# Designing a minibinder against a DUF3592 domain-containing protein

Target, a DUF3592 domain-containing protein from Hyphomicrobiales: MTMTRTATAPISPRRRQWRSYAACVVALGLLFLGRGAWDAVEATQFALHGIVTDARVVGITIVPEGRGRMGRYARVRYVVADGKPIIATTEDRVDNLKIGDALRVSYLSTDPESVRQAADAGTLGAWSWLTLGLGLVISLTGVLWLRRLRRQPI

Starting binder: SEEAEKIIEIIKLAAQLVITIAELDEEEEEEGGGHHHHEAEEKLREALSLLAKILELYADVAPP

Modelled complex:
């Protein structure tokens, strides 16, 4: 019988609720850190195994990305080191590119269909740094919250 | 630019979140006052509100 319990019930149920919220905050922070780590691994692959070449835009792919946003990606043609021509879609978004435009791209020697614009291929972008920073702040917030709740037993 | 303004706001809110959590830690040693439960709960609500605003702004500017 649960509906007769007053709002002044012992702190235990409210403390359990706050522990659940804090655990969710930690989990969310870890998800952000995981995404940022994945971005860092990918940037490292381009830094170690990226080969820069000249490419031409042969197509533009527009993908809905939610919240009314549209992502523009370029289909580019380039020749890899062994002479084979490849057409692939850039993994990074492009601005102001048209069909026929020339650009420099970086492709992975281990996976030549993985291609990015050369300017930023081996580096973490501002978004990846923000994601890592937020992941750290959110995780620390959740951990400190959980530790505070443990120190105040009721 | 709009993206830059949103990034700056995210950083500002994250700094406020850190300050809010630091204030919670300081209240731990002053638990004898009459404000300990209400003030702590208010700070926790503030932290959740700041986090929600951060996530909303992040979703507006981050690529999927």
């Amino acid at each position: 019988m649960t509906m007769t319990r007053t709002a002044t019930a012992p702190i235990s149920p409210r403390r359990r609720q706050w522990r659940s919220y804090a655990a969710c905050v930690v989990a969310l922070g870890l998800l952000f850190l995981g995404r940022g780590a994945w971005d860092a691994v990918e940037a490292t692959q381009f830094a170690l195994h990226g080969i820069v070449t000249d490419a031409r835009v042969v197509g533009i792919t527009i993908v809905p990305e939610g919240r009314g946003r549209m992502g523009r990606y370029a289909r580019v043609r380039y020749v890899v080191a062994d002479g084979k021509p490849i057409i692939a879609t850039t993994e990074d978004r492009v601005d102001n590119l048209k069909i026929g435009d020339a650009l420099r791209v970086s492709y992975l020697s281990t996976d030549p269909e993985s291609v990015r614009q050369a300017a930023d291929a081996g580096t973490l972008g501002a978004w990846s740094w923000l994601t890592l920073g937020l992941g750290l702040v959110i995780s620390l917030t959740g951990v400190l919250w959980l530790r505070r709740l443990r120190r105040q037993p009721i | 630019s709009e993206e830059a303004e949103k990034i700056i706001e995210i950083i500002k809110l994250a700094a406020q979140l850190v300050i809010t959590i630091a204030e919670l830690d300081e209240e731990e040693e002053e638990e004898g006052g009459g404000h300990h439960h209400h003030e702590a709960e208010e700070k926790l609500r503030e932290a959740l509100s700041l986090l929600a605003k951060i996530l909303e702004l992040y979703a507006d500017v981050a690529p999927p």

Every structure and outcome described here is a model's prediction rather than an experimental result.

## The middle of helix 1

Trial 1. If we introduce V18P+D25I, we see much tighter predicted binding. Both positions lie in the binder's first helix. D25 only grazes target L144 and R148, whereas I25 packs against target W145 and R148; P18, like the valine before it, makes little contact. Binder I21 and L24 also settle onto W145, so a nonpolar cluster around this tryptophan may explain the gain, although the trial cannot separate the two mutations. The pair becomes our baseline, the best design so far.

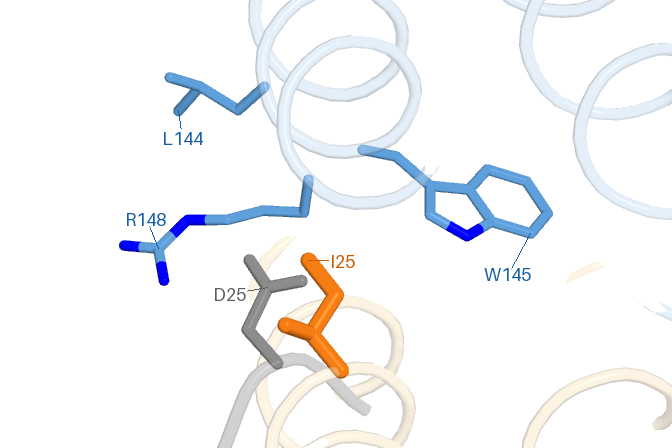
D25I with target L144, W145 and R148, the old binder overlaid on the new pose (old side chain gray, new one orange, target residues blue). These views use one predicted model apiece and draw its polar contacts as dashes; some don't hold up in repeat predictions, and the text doesn't count them.

## The end of helix 2

Trial 2. When A59L is introduced, the modelled complex is tighter. Like alanine, L59 rests against R67 in a target loop, and its backbone adds a hydrogen bond to target R69. Leucine may cover the arginine's nonpolar stem better, offsetting binder L55's lost packing on target L28 and F32. A59L joins the baseline.

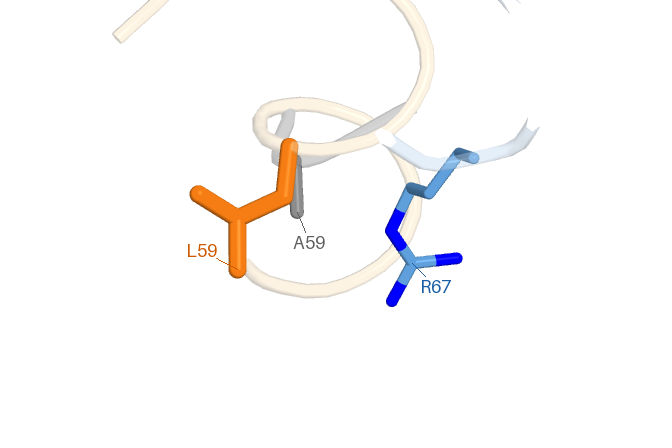
A59L beside target R67.

Trial 3. When Y58I is introduced into the baseline, predicted binding declines sharply. Y58 packs against target F32, W127, T131 and L134 and hydrogen-bonds to T131. Isoleucine has neither the ring nor the hydroxyl, which probably matters here, though the variant gives no reliable pose to inspect. We keep Y58.

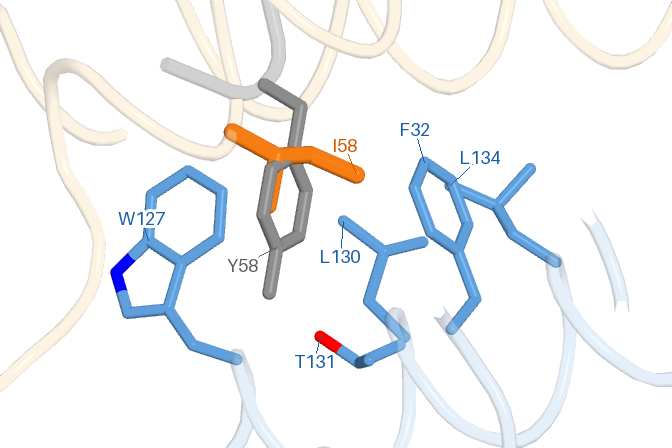
Y58I among target F32, W127, L130, T131 and L134.

Trial 4. For predicted binding, Y58T+P63L is very harmful, and again no trustworthy pose emerges. Threonine has a hydroxyl but lacks tyrosine's reach, while P63, in the binder's tail, was making only light contacts. Losing Y58 could suffice to explain this, so we learn little about P63L and keep neither.

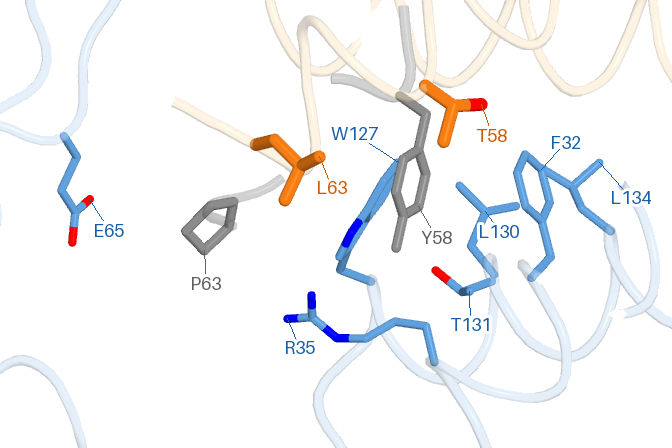
Y58T+P63L with target F32, R35, E65, W127, T131 and L134.

## Along the two helices

Trial 5. Computed for E28Q: tighter binding to the target. This helix 1 residue trades a salt bridge with target R14 for a hydrogen bond to target W145, while still packing on target W18. A neutral side chain may sit more comfortably between two tryptophans than a charged one. Binder L17 and P18 also gain packing, on target I138 and V137 respectively. E28Q is carried forward.

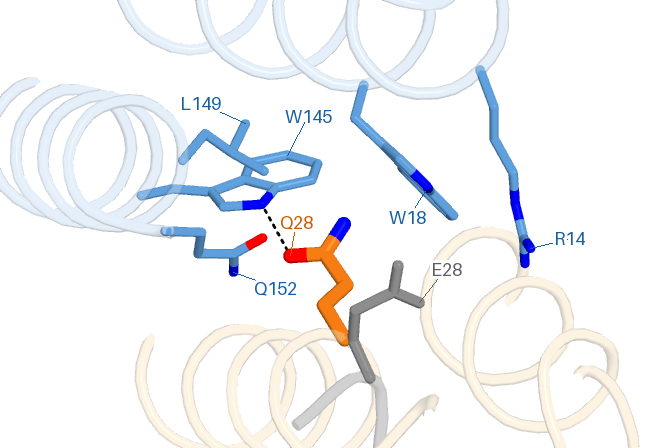
E28Q with target R14, W18 and W145.

Trial 6. Next comes I7D+L24M, whose predicted binding is much weaker than the baseline's. M24 retains leucine's contacts with target W18 and W145, but D7 gives up isoleucine's packing on target W127 and merely brushes target L130. A charge on this greasy surface is the likelier cause, though neither mutation is tested alone. Both are discarded.

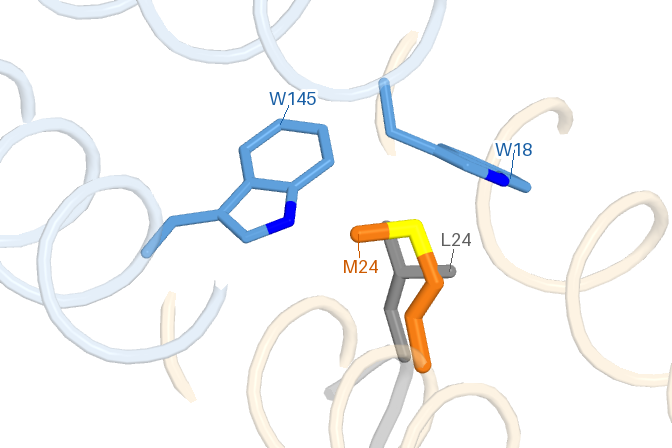
L24M against target W18 and W145.

Trial 7. If we introduce I25D, restoring the original aspartate, we see looser predicted binding. D25 forms a salt bridge with target R148 but leaves target W145, and binder Q28 loses its hydrogen bond to that tryptophan. Covering the ring appears to be worth more than pairing the charges. I25 stays.

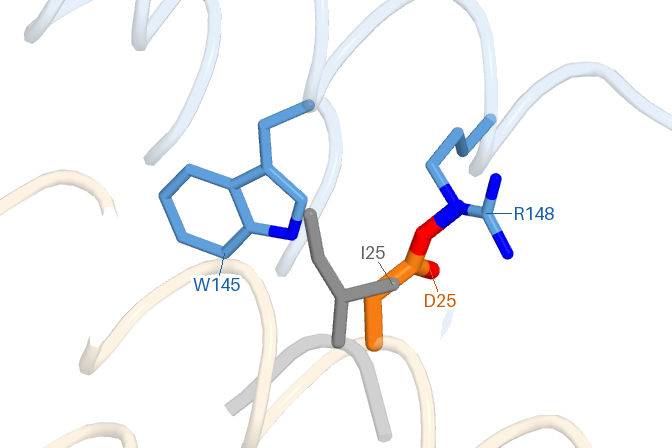
I25D beside target W145 and R148.

Trial 8. When E41Q is introduced, the modelled complex is essentially no different. Either side chain at this helix 2 position only skims target W18, so the charge seems to matter little. The baseline stands.

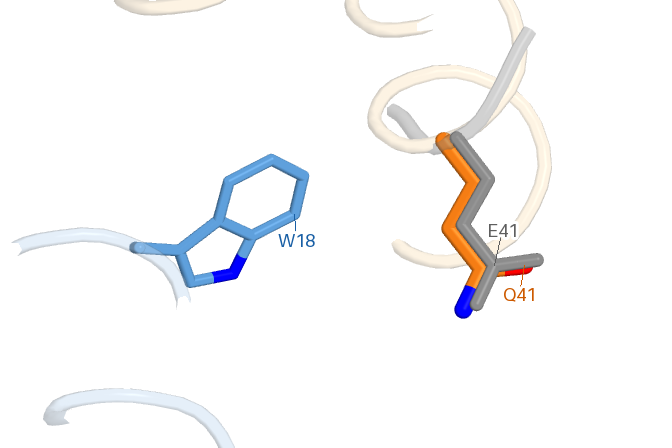
E41Q near target W18.

Trial 9. When I11R is introduced into the baseline, predicted binding holds steady. Both residues make only glancing contact with target L130, which probably explains why this spot on helix 1 tolerates a charge. The mutation is not adopted.

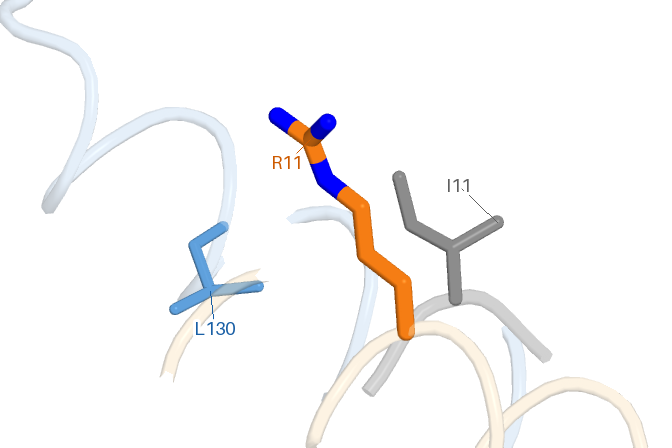
I11R near target L130.

Trial 10. For predicted binding, I10S+P18L is severely detrimental. In the baseline, I10 packs on target L130 and L134, and P18 on target V137. Small, polar serine would cover those leucines poorly, and replacing proline could reshape helix 1. Without a dependable pose we cannot choose between these explanations, and we drop both mutations.

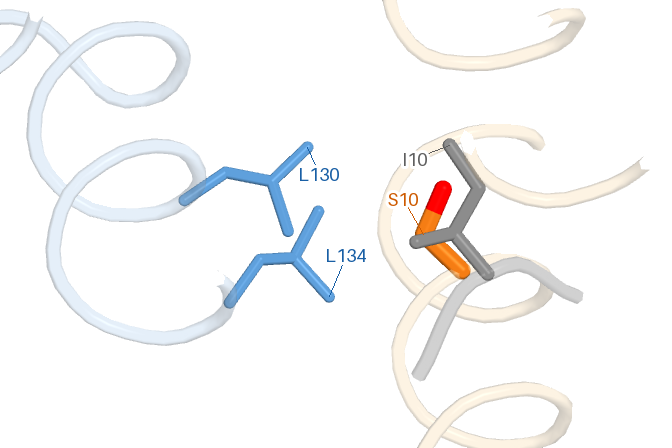
I10S with target L130 and L134.

## The tail and the helical faces

Trial 11. Computed for I25D+P64K: much weaker binding. D25 again exchanges packing on target W145 for a salt bridge to target R148. At the binder's last position, lysine still packs on target E65, but the backbone hydrogen bond moves from target R35 to E65. The drop exceeds that of I25D alone, suggesting that P64K adds a cost, perhaps by loosening the tail. Neither is kept.

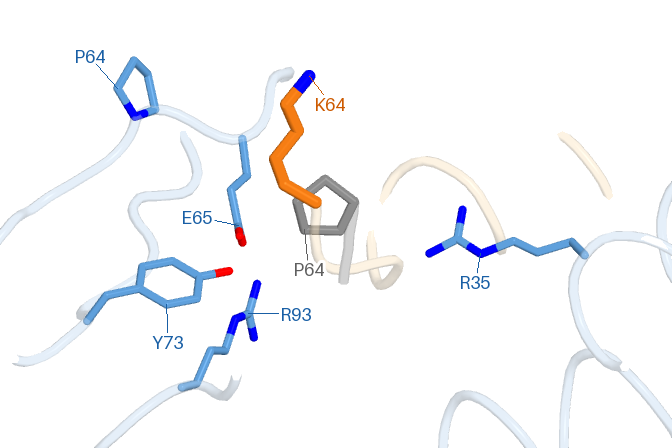
P64K with target R35, E65, Y73 and R93.

Trial 12. The L51Y variant has predicted binding on par with the baseline's. In mid-helix 2, tyrosine keeps leucine's contact with target I138, reaches target V25 and hydrogen-bonds to target T141. Meanwhile binder L17 slips off I138 and H37 leaves target R14, so gains and losses may cancel. We retain L51.

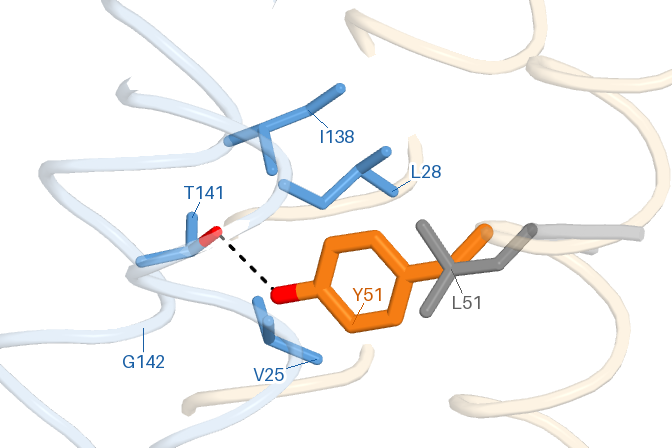
L51Y among target V25, L28, I138 and T141.

Trial 13. If we introduce P18Y+P63W, we see far looser predicted binding. P18 had packed on target V137, while P63 lay against target W127 with a backbone hydrogen bond to target R35. Two bulky rings may not fit where compact prolines did, but the pose is too uncertain to tell. Both prolines stay.

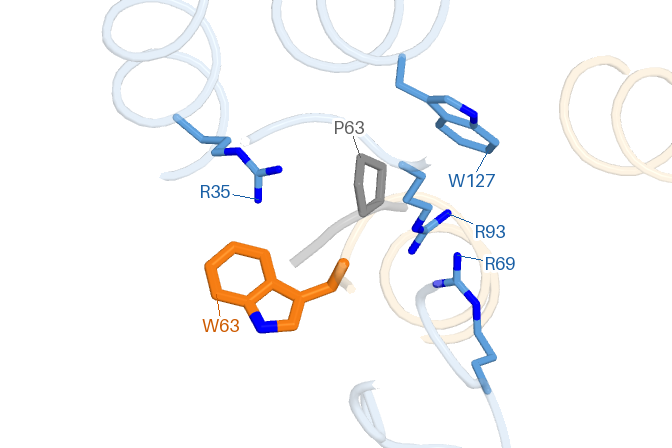
P63W with target R35, R69, R93 and W127, the variant overlaid on the earlier design's pose.

Trial 14. When L59Q+A62W is introduced, the modelled complex is weaker. Q59 makes no lasting contact, giving up leucine's packing on target R67. In the tail, W62 reaches target W127, but alanine's backbone hydrogen bond to target R69 disappears, as does binder I7's contact with W127. The tryptophan may simply displace useful packing, though either mutation could be responsible. The baseline is unchanged.

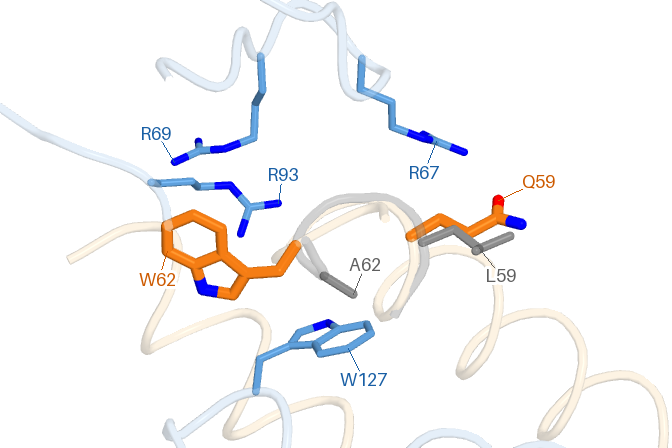
L59Q+A62W with target R67, R69, R93 and W127.

## Around the target's W18, F32 and R67

Trial 15. When P18K+A40W is introduced into the baseline, predicted binding falls steeply. In helix 2, W40 packs on target W18, as alanine did. K18 leaves target V137 and hardly reaches target T141, and binder L17 loses target I138. These modest shifts do not fully explain so large a drop, and we discard both mutations.

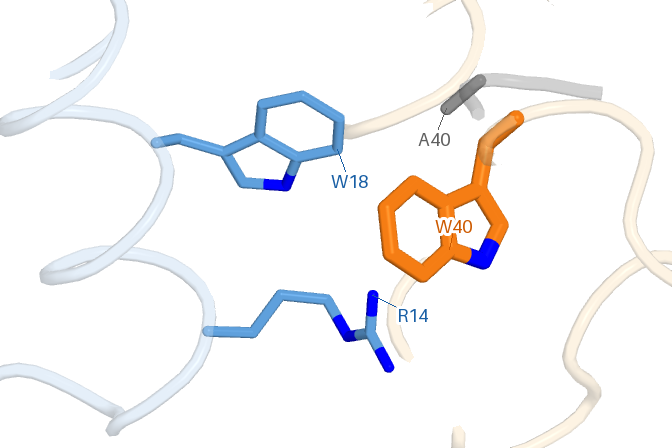
A40W near target R14 and W18.

Trial 16. For predicted binding, Q28I is inconsequential. Isoleucine packs on both target W18 and W145, giving up glutamine's hydrogen bond to the latter. That bond is therefore replaceable, and the advantage over glutamate may come mainly from being uncharged. Q28 remains.

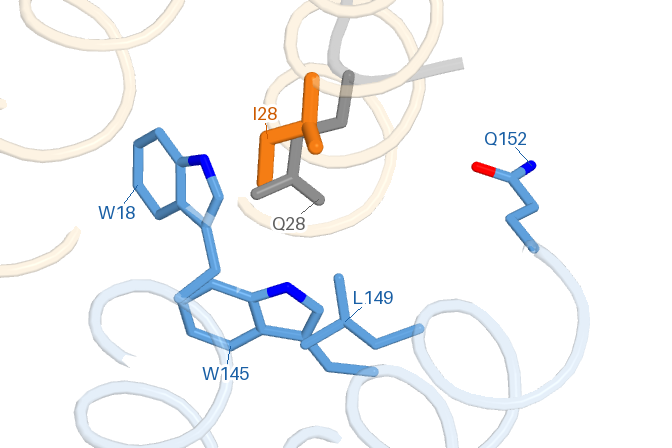
Q28I with target W18 and W145.

Trial 17. Computed for L55V+E56D: tighter binding. Both helix 2 side chains become shorter, yet make better contact. L55 only grazed target F32, whereas V55 packs on both L28 and F32 of the target. D56 forms a salt bridge with target R67, which E56 scarcely reached. The helix may seat more snugly, though we cannot divide the credit. Both are carried forward.

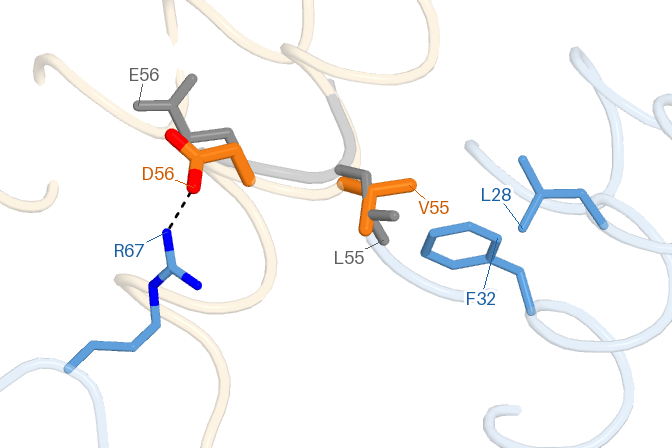
L55V+E56D with target L28, F32 and R67.

## The whole interface

The best design carries V18P+D25I+E28Q+L55V+E56D+A59L. It has a confidently modelled interface and is predicted to bind far better than the starting binder.

Final binder: SEEAEKIIEIIKLAAQLPITIAELIEEQEEEGGGHHHHEAEEKLREALSLLAKIVDLYLDVAPP

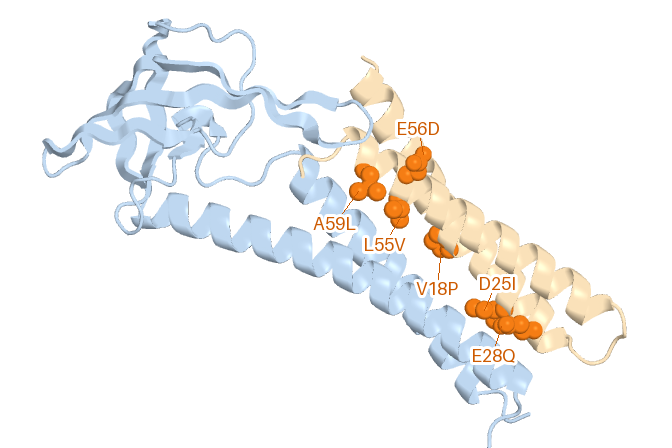
The final complex, with the target pale blue, the binder pale orange and side chains that differ from the start as orange spheres.

The predictions favor nonpolar coverage of the target's helices. Binder Y58 has the clearest role, setting a ring against target F32 and L134 and a hydroxyl against T131. Nearby, binder I7 and I10 cover target W127, L130 and L134, and V55 meets target L28 and F32. At the other end, target W18 and W145 favor nonpolar residues at binder positions 21, 24 and 25 and an uncharged one at 28. Target R67 accepts packing from binder L59 and salt bridges from D56 and D60, while binder positions 11, 41 and 51 tolerate the changes tried.

The predictions argue against shrinking Y58 or trading tryptophan packing for a salt bridge at binder positions 25 or 28. More tentatively, because these changes were tested only in pairs, they discourage polar residues at binder positions 7, 10 and 59 and the replacement of P18, P63 or P64.